Biochemist: The site is a patch of a UspA domain-containing protein from Rhodococcus, where a helix, strands and loops present histidines, asparagines and serines. Covering such polar groups costs them their water. How can an antibody Fv repay that?

The target sequence is: MSVAVIYEHTDEGEVALQAAAGTVDPSENLQILTTWSGSSAAGAHQAEHDAVHASVSAALPNNTSWHLDLVDPTEDPTGALITRIAELAPRLLVLGTRHRSALGKMILGRPQQRLLLEVDQPVLVVKPGRN

The starting heavy and light chains are: VH: QVQLQESGAELVRPGASVKLSCKASGYTFTYYFMNWVKQRPGQGLEWIGNIYPELGKINYNQKFKDKATLTVDKSSNTAYIQLSSPTSEDSAVYYCTRRDSYLDYWGQGTTLTVSA VL: DIQLTQSPALMSASPGEKVTMTCSASSSVGSMYWYQQKPRSSPKPWIYLASKLASGVPARFSGSGSGTSYSLTISSMEAEDAATYYCQQTYSAIFTFGGGTKLELK

Folding the sequences together gives this model.
Amino acid sequence: MSVAVIYEHTDEGEVALQAAAGTVDPSENLQILTTWSGSSAAGAHQAEHDAVHASVSAALPNNTSWHLDLVDPTEDPTGALITRIAELAPRLLVLGTRHRSALGKMILGRPQQRLLLEVDQPVLVVKPGRN
Amino acid sequence: QVQLQESGAELVRPGASVKLSCKASGYTFTYYFMNWVKQRPGQGLEWIGNIYPELGKINYNQKFKDKATLTVDKSSNTAYIQLSSPTSEDSAVYYCTRRDSYLDYWGQGTTLTVSA
Amino acid sequence: DIQLTQSPALMSASPGEKVTMTCSASSSVGSMYWYQQKPRSSPKPWIYLASKLASGVPARFSGSGSGTSYSLTISSMEAEDAATYYCQQTYSAIFTFGGGTKLELK
Repeated sequence: MSVAVIYEHTDEGEVALQAAAGTVDPSENLQILTTWSGSSAAGAHQAEHDAVHASVSAALPNNTSWHLDLVDPTEDPTGALITRIAELAPRLLVLGTRHRSALGKMILGRPQQRLLLEVDQPVLVVKPGRN
Repeated sequence: QVQLQESGAELVRPGASVKLSCKASGYTFTYYFMNWVKQRPGQGLEWIGNIYPELGKINYNQKFKDKATLTVDKSSNTAYIQLSSPTSEDSAVYYCTRRDSYLDYWGQGTTLTVSA
Repeated sequence: DIQLTQSPALMSASPGEKVTMTCSASSSVGSMYWYQQKPRSSPKPWIYLASKLASGVPARFSGSGSGTSYSLTISSMEAEDAATYYCQQTYSAIFTFGGGTKLELK
């Protein structure tokens, strides 16, 4: 069994990642999903993987079993993520909000809205703290 | 491409501390845990521990906690394992290996012989 | 500590035979990783996430399992498949290897 989380390189994304780690059972694997640029520049995939790996490693407890998947974005990056989630069939998808508005309300971006509508799994939306 | 180049074979006397090295290239060294694995002749693989160079965070297999010390030199992209008070039980091949989600790149191994 | 028990410790197969080896965990794990090692060589990643083939691994290899029971299968043995195979788990921050299954060409 696994728990999947959508990685974003933001404070909200890191809070979602840590919440996912706290939700995953010791007998489960945390599947960390994001897309990469798809750039043809030499070494681009490795450089982007390195950067995401560093952020994930810094955010996660030592006792979390995880796998980082930089999904090829294609022309439809959100669709690529939805396809990979279907392949992984996690018991739970975790995603974060974008940020809070000036009025303190959460903003859920179009990719997150599409994930909510199109994945078959339960979805946990993680809110940033009230500051 | 990702490469892990380990130091050459070592022959030491019992009790003479020894330090083995693993130089990384082809990726951002400080962003991945570096792991060390022991293999005695004709035996299986034993995980010794790992170190995250960016933060200096170390995890040890309890079996090796009093035997092995893991360090890094970030400026040279080099990881080290130091073995205290070696005995014949420490004669083995020592591998360094990078963790992505699993141990995806391995060094060629360093043979340590502790002569009786 | 999670202990991994591989069976059998030693096996032989003729070219074309189907080969199956197992890895049992002392408690449930989220996934399993497999490495191939030939004499005088480093281990190579072979199967990750229980069932996915590492780069360059022939399609005759497959992996399966969940919980405490995992297996590696070769649909049709070839001479180059003679090696020792290790399973590994990463679930408790302490990485544990199985004792290995040595596969010999008969």

Structural biologist: In principle, with well-placed hydrogen bonds and a close fit. Every structure and outcome here reflects a computer prediction of the interface rather than a laboratory measurement. Numbering is sequential along each chain. Each trial is compared with the parent, the best design up to that point.

Biochemist: Take light F95W, in CDR-L3. What does the phenylalanine touch, and how does tryptophan do?

Structural biologist: The phenylalanine has no consistent contact with the target. The predicted effect is positive, so this becomes the parent. Light Trp95 lies against the target's loop residue Asn62 and hydrogen-bonds to its backbone. The indole probably helps by adding reach and an NH donor. Elsewhere, heavy Asn50 gains a bond to the same asparagine, while CDR-H1 gives up some helix contacts.

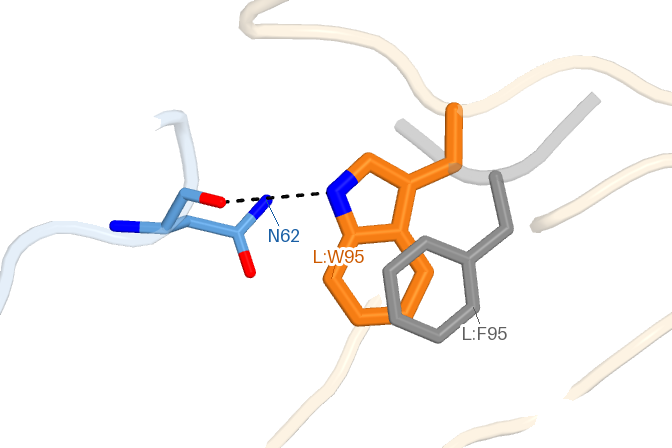
Light F95W beside target Asn62, with the old side chain gray, the new one orange and target residues blue. Only one of the repeated predictions is pictured each time, with dashes for its possible hydrogen bonds; some don't hold up in repeat predictions, and the text doesn't count them.

Biochemist: What about heavy Y32L together with light Y91I?

Structural biologist: Heavy Tyr32, in CDR-H1, hydrogen-bonds to Asp50 and rests against it and His53 on the target helix. Light Tyr91, in CDR-L3, covers target Ser27, Glu28, Asn29 and Ser65, bonding to the last. The variant ranks far lower, and no reliable pose emerges. Both replacements remove a ring and a hydroxyl, a plausible cost on polar ground, but I cannot divide the blame.

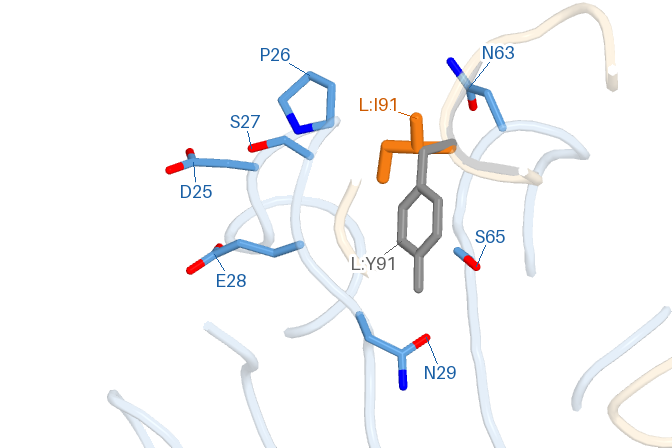
Light Y91I drawn in the parent's pose, near target Ser27, Glu28, Asn29 and Ser65.

Biochemist: And heavy Y32R on its own?

Structural biologist: That changes the same tyrosine, beside target Asp50 and His53. It comes out far behind in the prediction, again without a trustworthy pose. Arginine could in principle pair with the aspartate, but a flexible cation apparently cannot substitute for a flat ring that holds its hydroxyl in place.

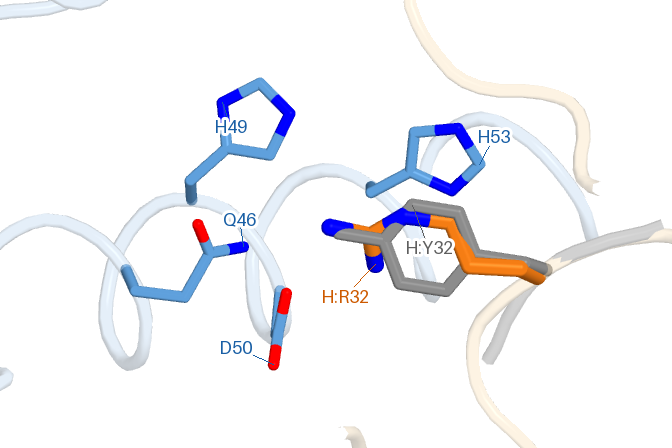
Heavy Y32R drawn in the parent's pose, near target His49, Asp50 and His53.

Biochemist: In CDR-H3, how do heavy R99K and S101K fare together?

Structural biologist: Heavy Arg99 leans on target Trp66, and its backbone bonds to target His53. Heavy Ser101 hydrogen-bonds to His67 and the backbone of Leu68 on the target strand. The pair is greatly inferior by the score, and the complex cannot be placed with confidence. Lysine keeps arginine's charge without its flat guanidinium, and is much longer than serine. Either difference could be responsible.

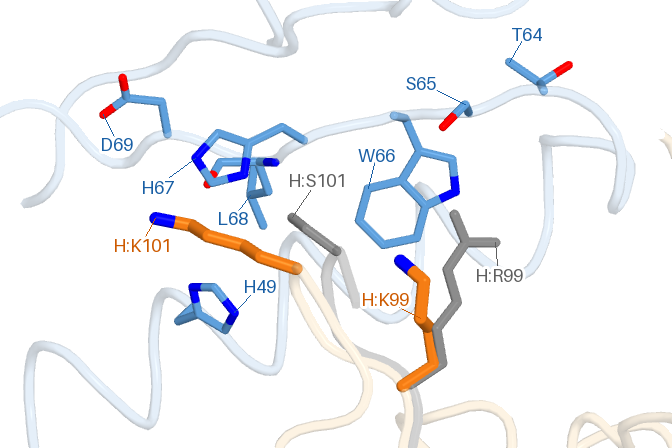
Heavy R99K and S101K drawn in the parent's pose, near target Trp66, His67 and Leu68.

Biochemist: Suppose the only replacement is heavy S101N.

Structural biologist: Starting from that serine, with its bonds to target His67 and Leu68, the design ranks far higher and becomes the parent. Heavy Asn101 keeps both bonds and now also rests against Leu68. Heavy Arg99 gains a bond to the target's Trp66 backbone, heavy Lys57 to its Ser57 backbone, and light Gly30 to its Asn29, though light Tyr91 loses its bond to target Ser65. I infer that a compact amide, both donor and acceptor, fits the strand more snugly and helps seat the other loops.

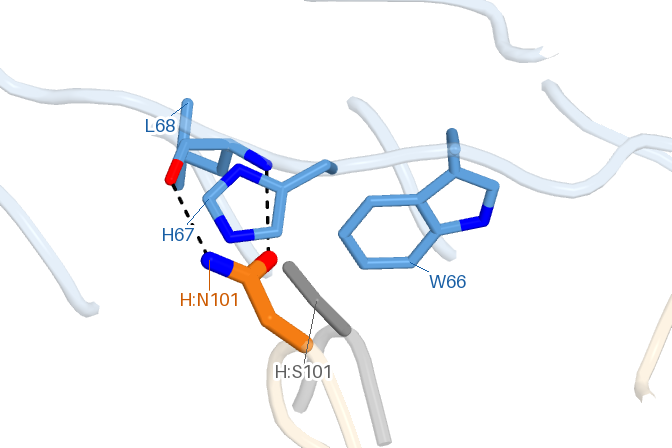
Heavy S101N beside target Trp66, His67 and Leu68.

Biochemist: What happens next door, with heavy D100F?

Structural biologist: Heavy Asp100 hydrogen-bonds to His49 on the target helix. The predicted effect is strongly negative, and the pose becomes uncertain. Phenylalanine adds bulk and cannot accept that hydrogen bond, which may leave the histidine without a partner.

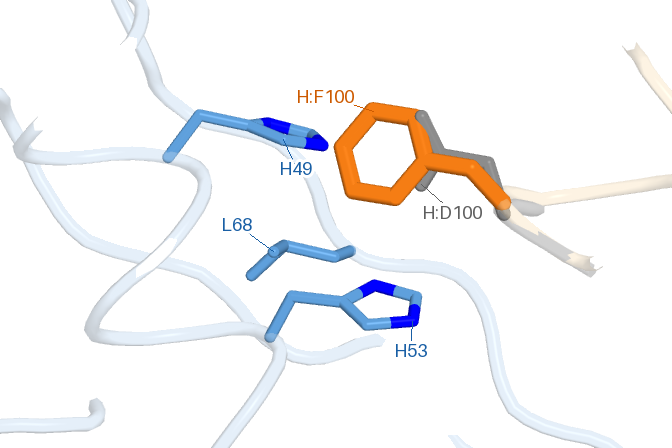
Heavy D100F drawn in the parent's pose, near target His49, His53 and Leu68.

Biochemist: And heavy R99S?

Structural biologist: In this parent, the arginine lies against target Trp66 and bonds to its backbone, while its own backbone bonds to target His53. Serine ranks much lower, with no dependable pose. It is probably too short to reach the tryptophan. Since this replacement stands alone, it shows that the arginine side chain matters to the prediction.

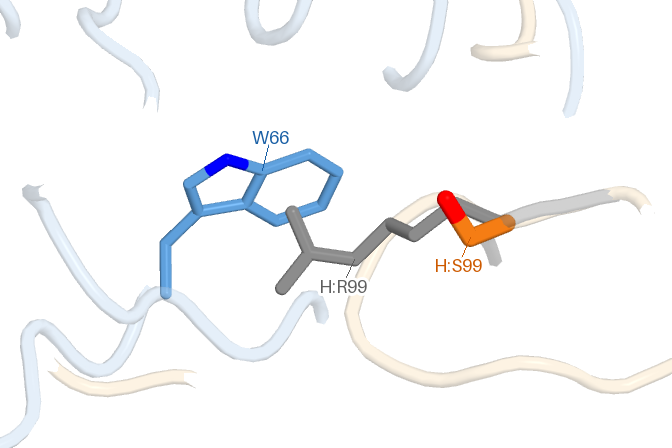
Heavy R99S drawn in the parent's pose, near target Trp66.

Biochemist: How does heavy D100V compare with the parent?

Structural biologist: It replaces the aspartate bonded to target His49, and it comes out far behind. The antibody adopts a different pose, in which heavy Val100 only grazes target Glu14. Valine is close to aspartate in size, so bulk alone is unlikely to explain the phenylalanine result. The common loss is the carboxylate.

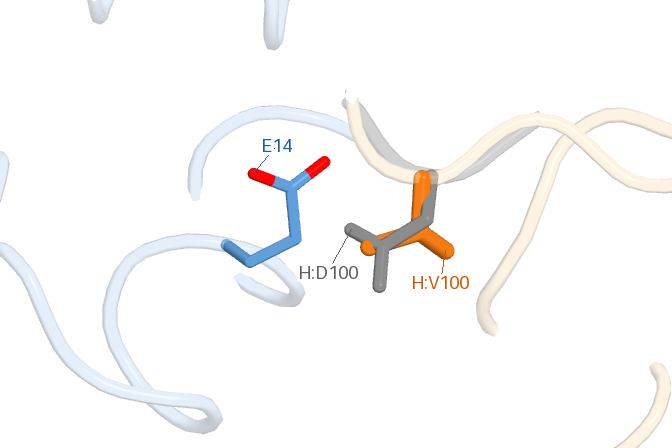
Heavy D100V near target Glu14, with the parent overlaid on the variant's pose.

Biochemist: Consider heavy Y52L with light S31G.

Structural biologist: Heavy Tyr52, in CDR-H2, bonds to the backbone of Ala54 and sits against Ser57 and Ala58 on the target helix. Light Ser31, in CDR-L1, just brushes target Asn29. This variant is superior by the score, and both replacements carry forward. Heavy Leu52 still covers Ser57 and Ala58 without the hydrogen bond, and light Gly31 makes no lasting contact. Leucine may suit those small helix residues, or glycine may relax its loop. The contacts don't explain the gain, and neither replacement can claim it alone.

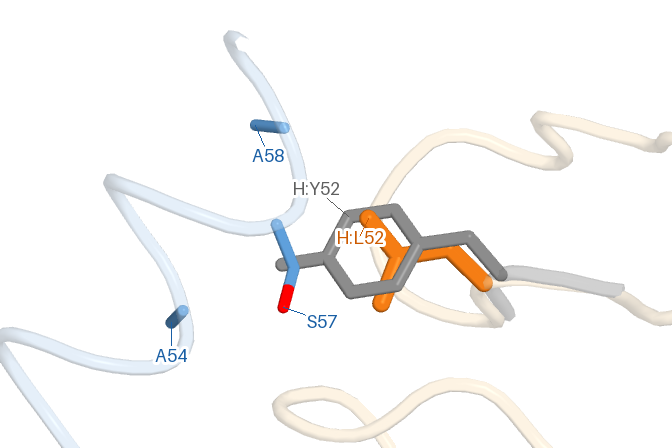
Heavy Y52L beside target Ala54, Ser57 and Ala58.

Biochemist: Also in CDR-H2, what does heavy K57R do?

Structural biologist: The lysine bonds to the target backbone at Ser57, Ala58 and Leu60, where the helix ends. The ranking is about level, so the parent stays. Heavy Arg57 keeps the bonds to Ser57 and Ala58, loses the one to Leu60, and rests on Ala58. A helix end exposes carbonyl oxygens, and either long, positive donor seems able to serve them.

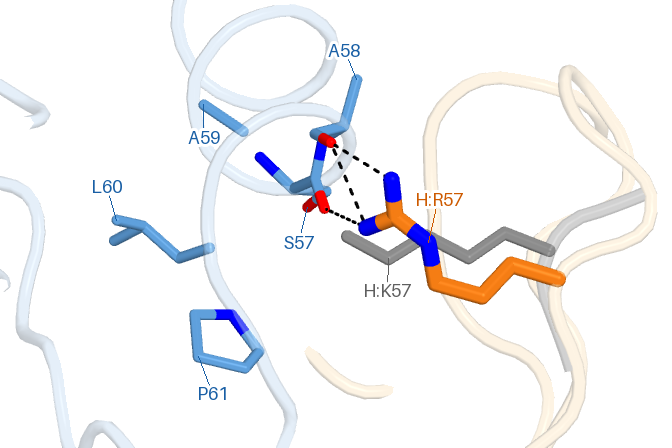
Heavy K57R beside target Ser57, Ala58 and Leu60.

Biochemist: What about heavy N101Y with light T90V?

Structural biologist: The asparagine bonds to target His67 and the Leu68 backbone. Light Thr90, in CDR-L3, bonds to target Ser65. Together the replacements rank far lower. Heavy Tyr101 touches target Trp66, His67 and Leu68, keeps the Leu68 bond, and bonds to His49 instead of His67. Meanwhile heavy Arg99 loses its hold on target Trp66 and His53, and light Val90, lacking a hydroxyl, only skims Ser65 and nearby asparagines. The ring may displace the arginine, though the lost threonine bond could matter too.

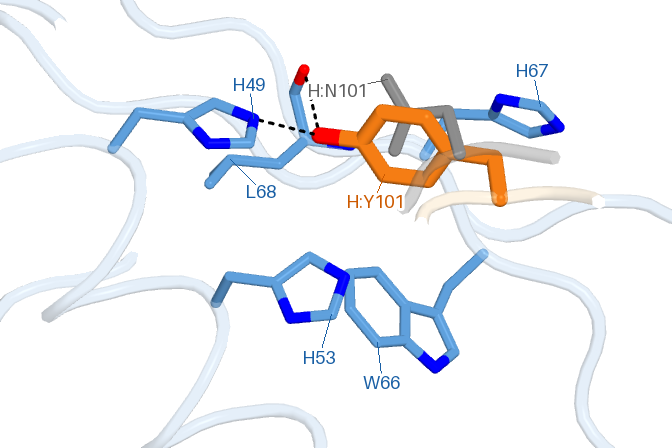
Heavy N101Y beside target His49, Trp66, His67 and Leu68.

Biochemist: And light G30Y, in CDR-L1?

Structural biologist: The glycine uses its backbone to bond to the target's Ser27 backbone and to Asn29. Tyrosine is markedly inferior by the score. It keeps the Ser27 bond and spreads over target Met1, Ser2, Glu28 and Asn29, but both this position and light Tyr91 lose their bonds to Asn29. Glycine probably permits a close approach that the added surface cannot make up for.

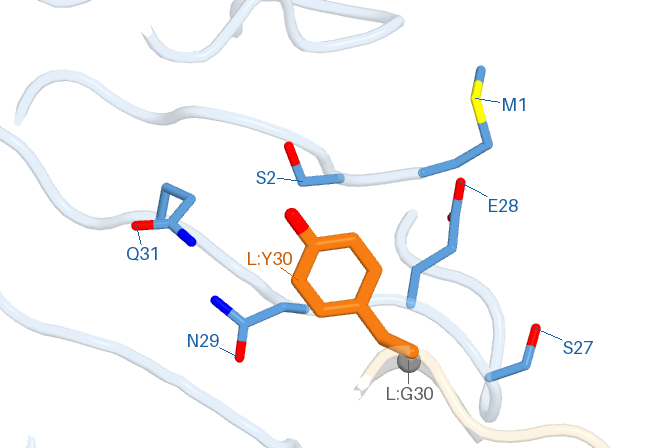
Light G30Y beside target Met1, Ser2, Ser27, Glu28 and Asn29.

Biochemist: How do heavy N101G and light S92I fare?

Structural biologist: The asparagine holds target His67 and Leu68, while light Ser92, in CDR-L3, has only glancing contact with target Asn62 and Asn63. The predicted effect is large and negative. Heavy Gly101 loses the strand bonds and hardly reaches target Trp66, and light Ile92 stays marginal, near target Asn63. Heavy Thr28 gains bonds to target Asp50, but CDR-H2 loses contacts at the helix end. I suspect the missing amide, although the isoleucine may contribute.

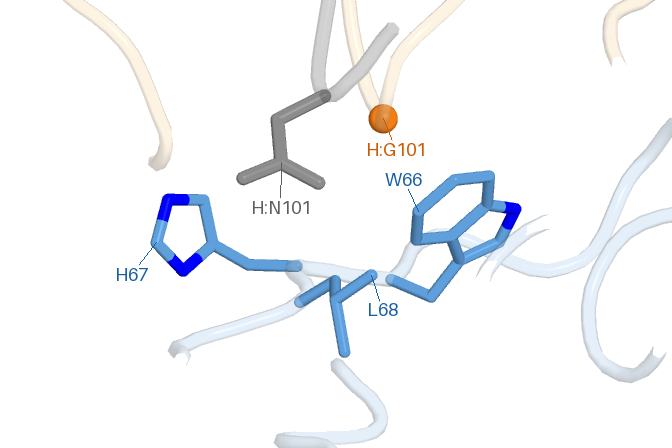
Heavy N101G beside target Trp66, His67 and Leu68.

Biochemist: What does light A93Q change?

Structural biologist: This CDR-L3 alanine bonds to target Asn62 through its backbone. The prediction is essentially a tie, and the parent is kept. Light Gln93 makes the same backbone bond, which likely explains the tolerance. Elsewhere, light Tyr33 gains a bond to target His67 as heavy Asn101 loses its own.

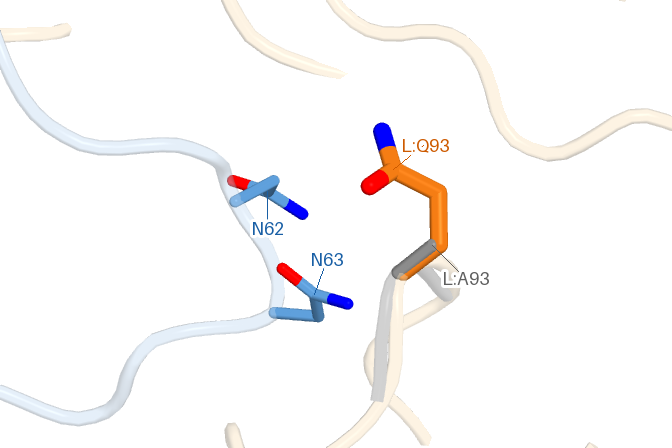
Light A93Q beside target Asn62 and Asn63.

Biochemist: Which design is best overall?

Structural biologist: The one carrying heavy Y52L and S101N with light S31G and F95W. It ranks far higher than the start, and its interface is confidently predicted, though real binding remains unknown.

Its sequences are: VH: QVQLQESGAELVRPGASVKLSCKASGYTFTYYFMNWVKQRPGQGLEWIGNILPELGKINYNQKFKDKATLTVDKSSNTAYIQLSSPTSEDSAVYYCTRRDNYLDYWGQGTTLTVSA VL: DIQLTQSPALMSASPGEKVTMTCSASSSVGGMYWYQQKPRSSPKPWIYLASKLASGVPARFSGSGSGTSYSLTISSMEAEDAATYYCQQTYSAIWTFGGGTKLELK

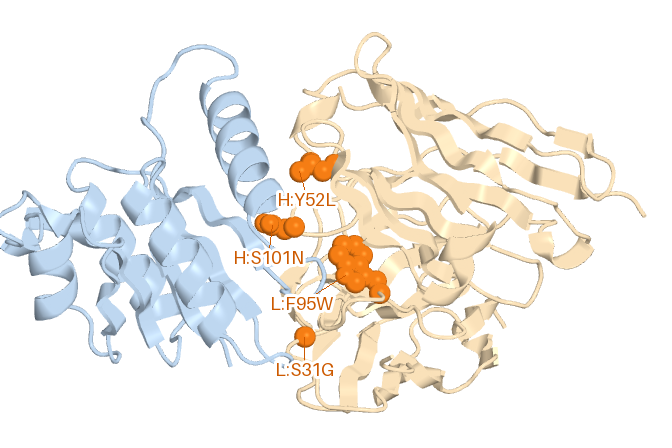
The whole final complex, with the target pale blue, the antibody pale orange and side chains that differ from the start as orange spheres.

Biochemist: So what does this target want from a binder?

Structural biologist: The predictions favor a precise, polar CDR-H3: heavy Arg99 against target Trp66, a carboxylate at heavy 100 for target His49, and a compact amide at heavy 101 for target His67 and Leu68. Along the target helix, they favor heavy Tyr32 beside Asp50 and His53, accept leucine at heavy 52, and allow lysine or arginine at heavy 57. At the target loops, they favor light Trp95 against Asn62 and light Gly30 close to Ser27 and Asn29, while light 93 takes alanine or glutamine. Light Thr90 and Tyr91 look worth keeping, though neither is changed in isolation. The predictions argue against nonpolar residues at heavy 100, shortening heavy Arg99, swapping heavy Tyr32 for a charge, and adding large rings at the expense of existing hydrogen bonds.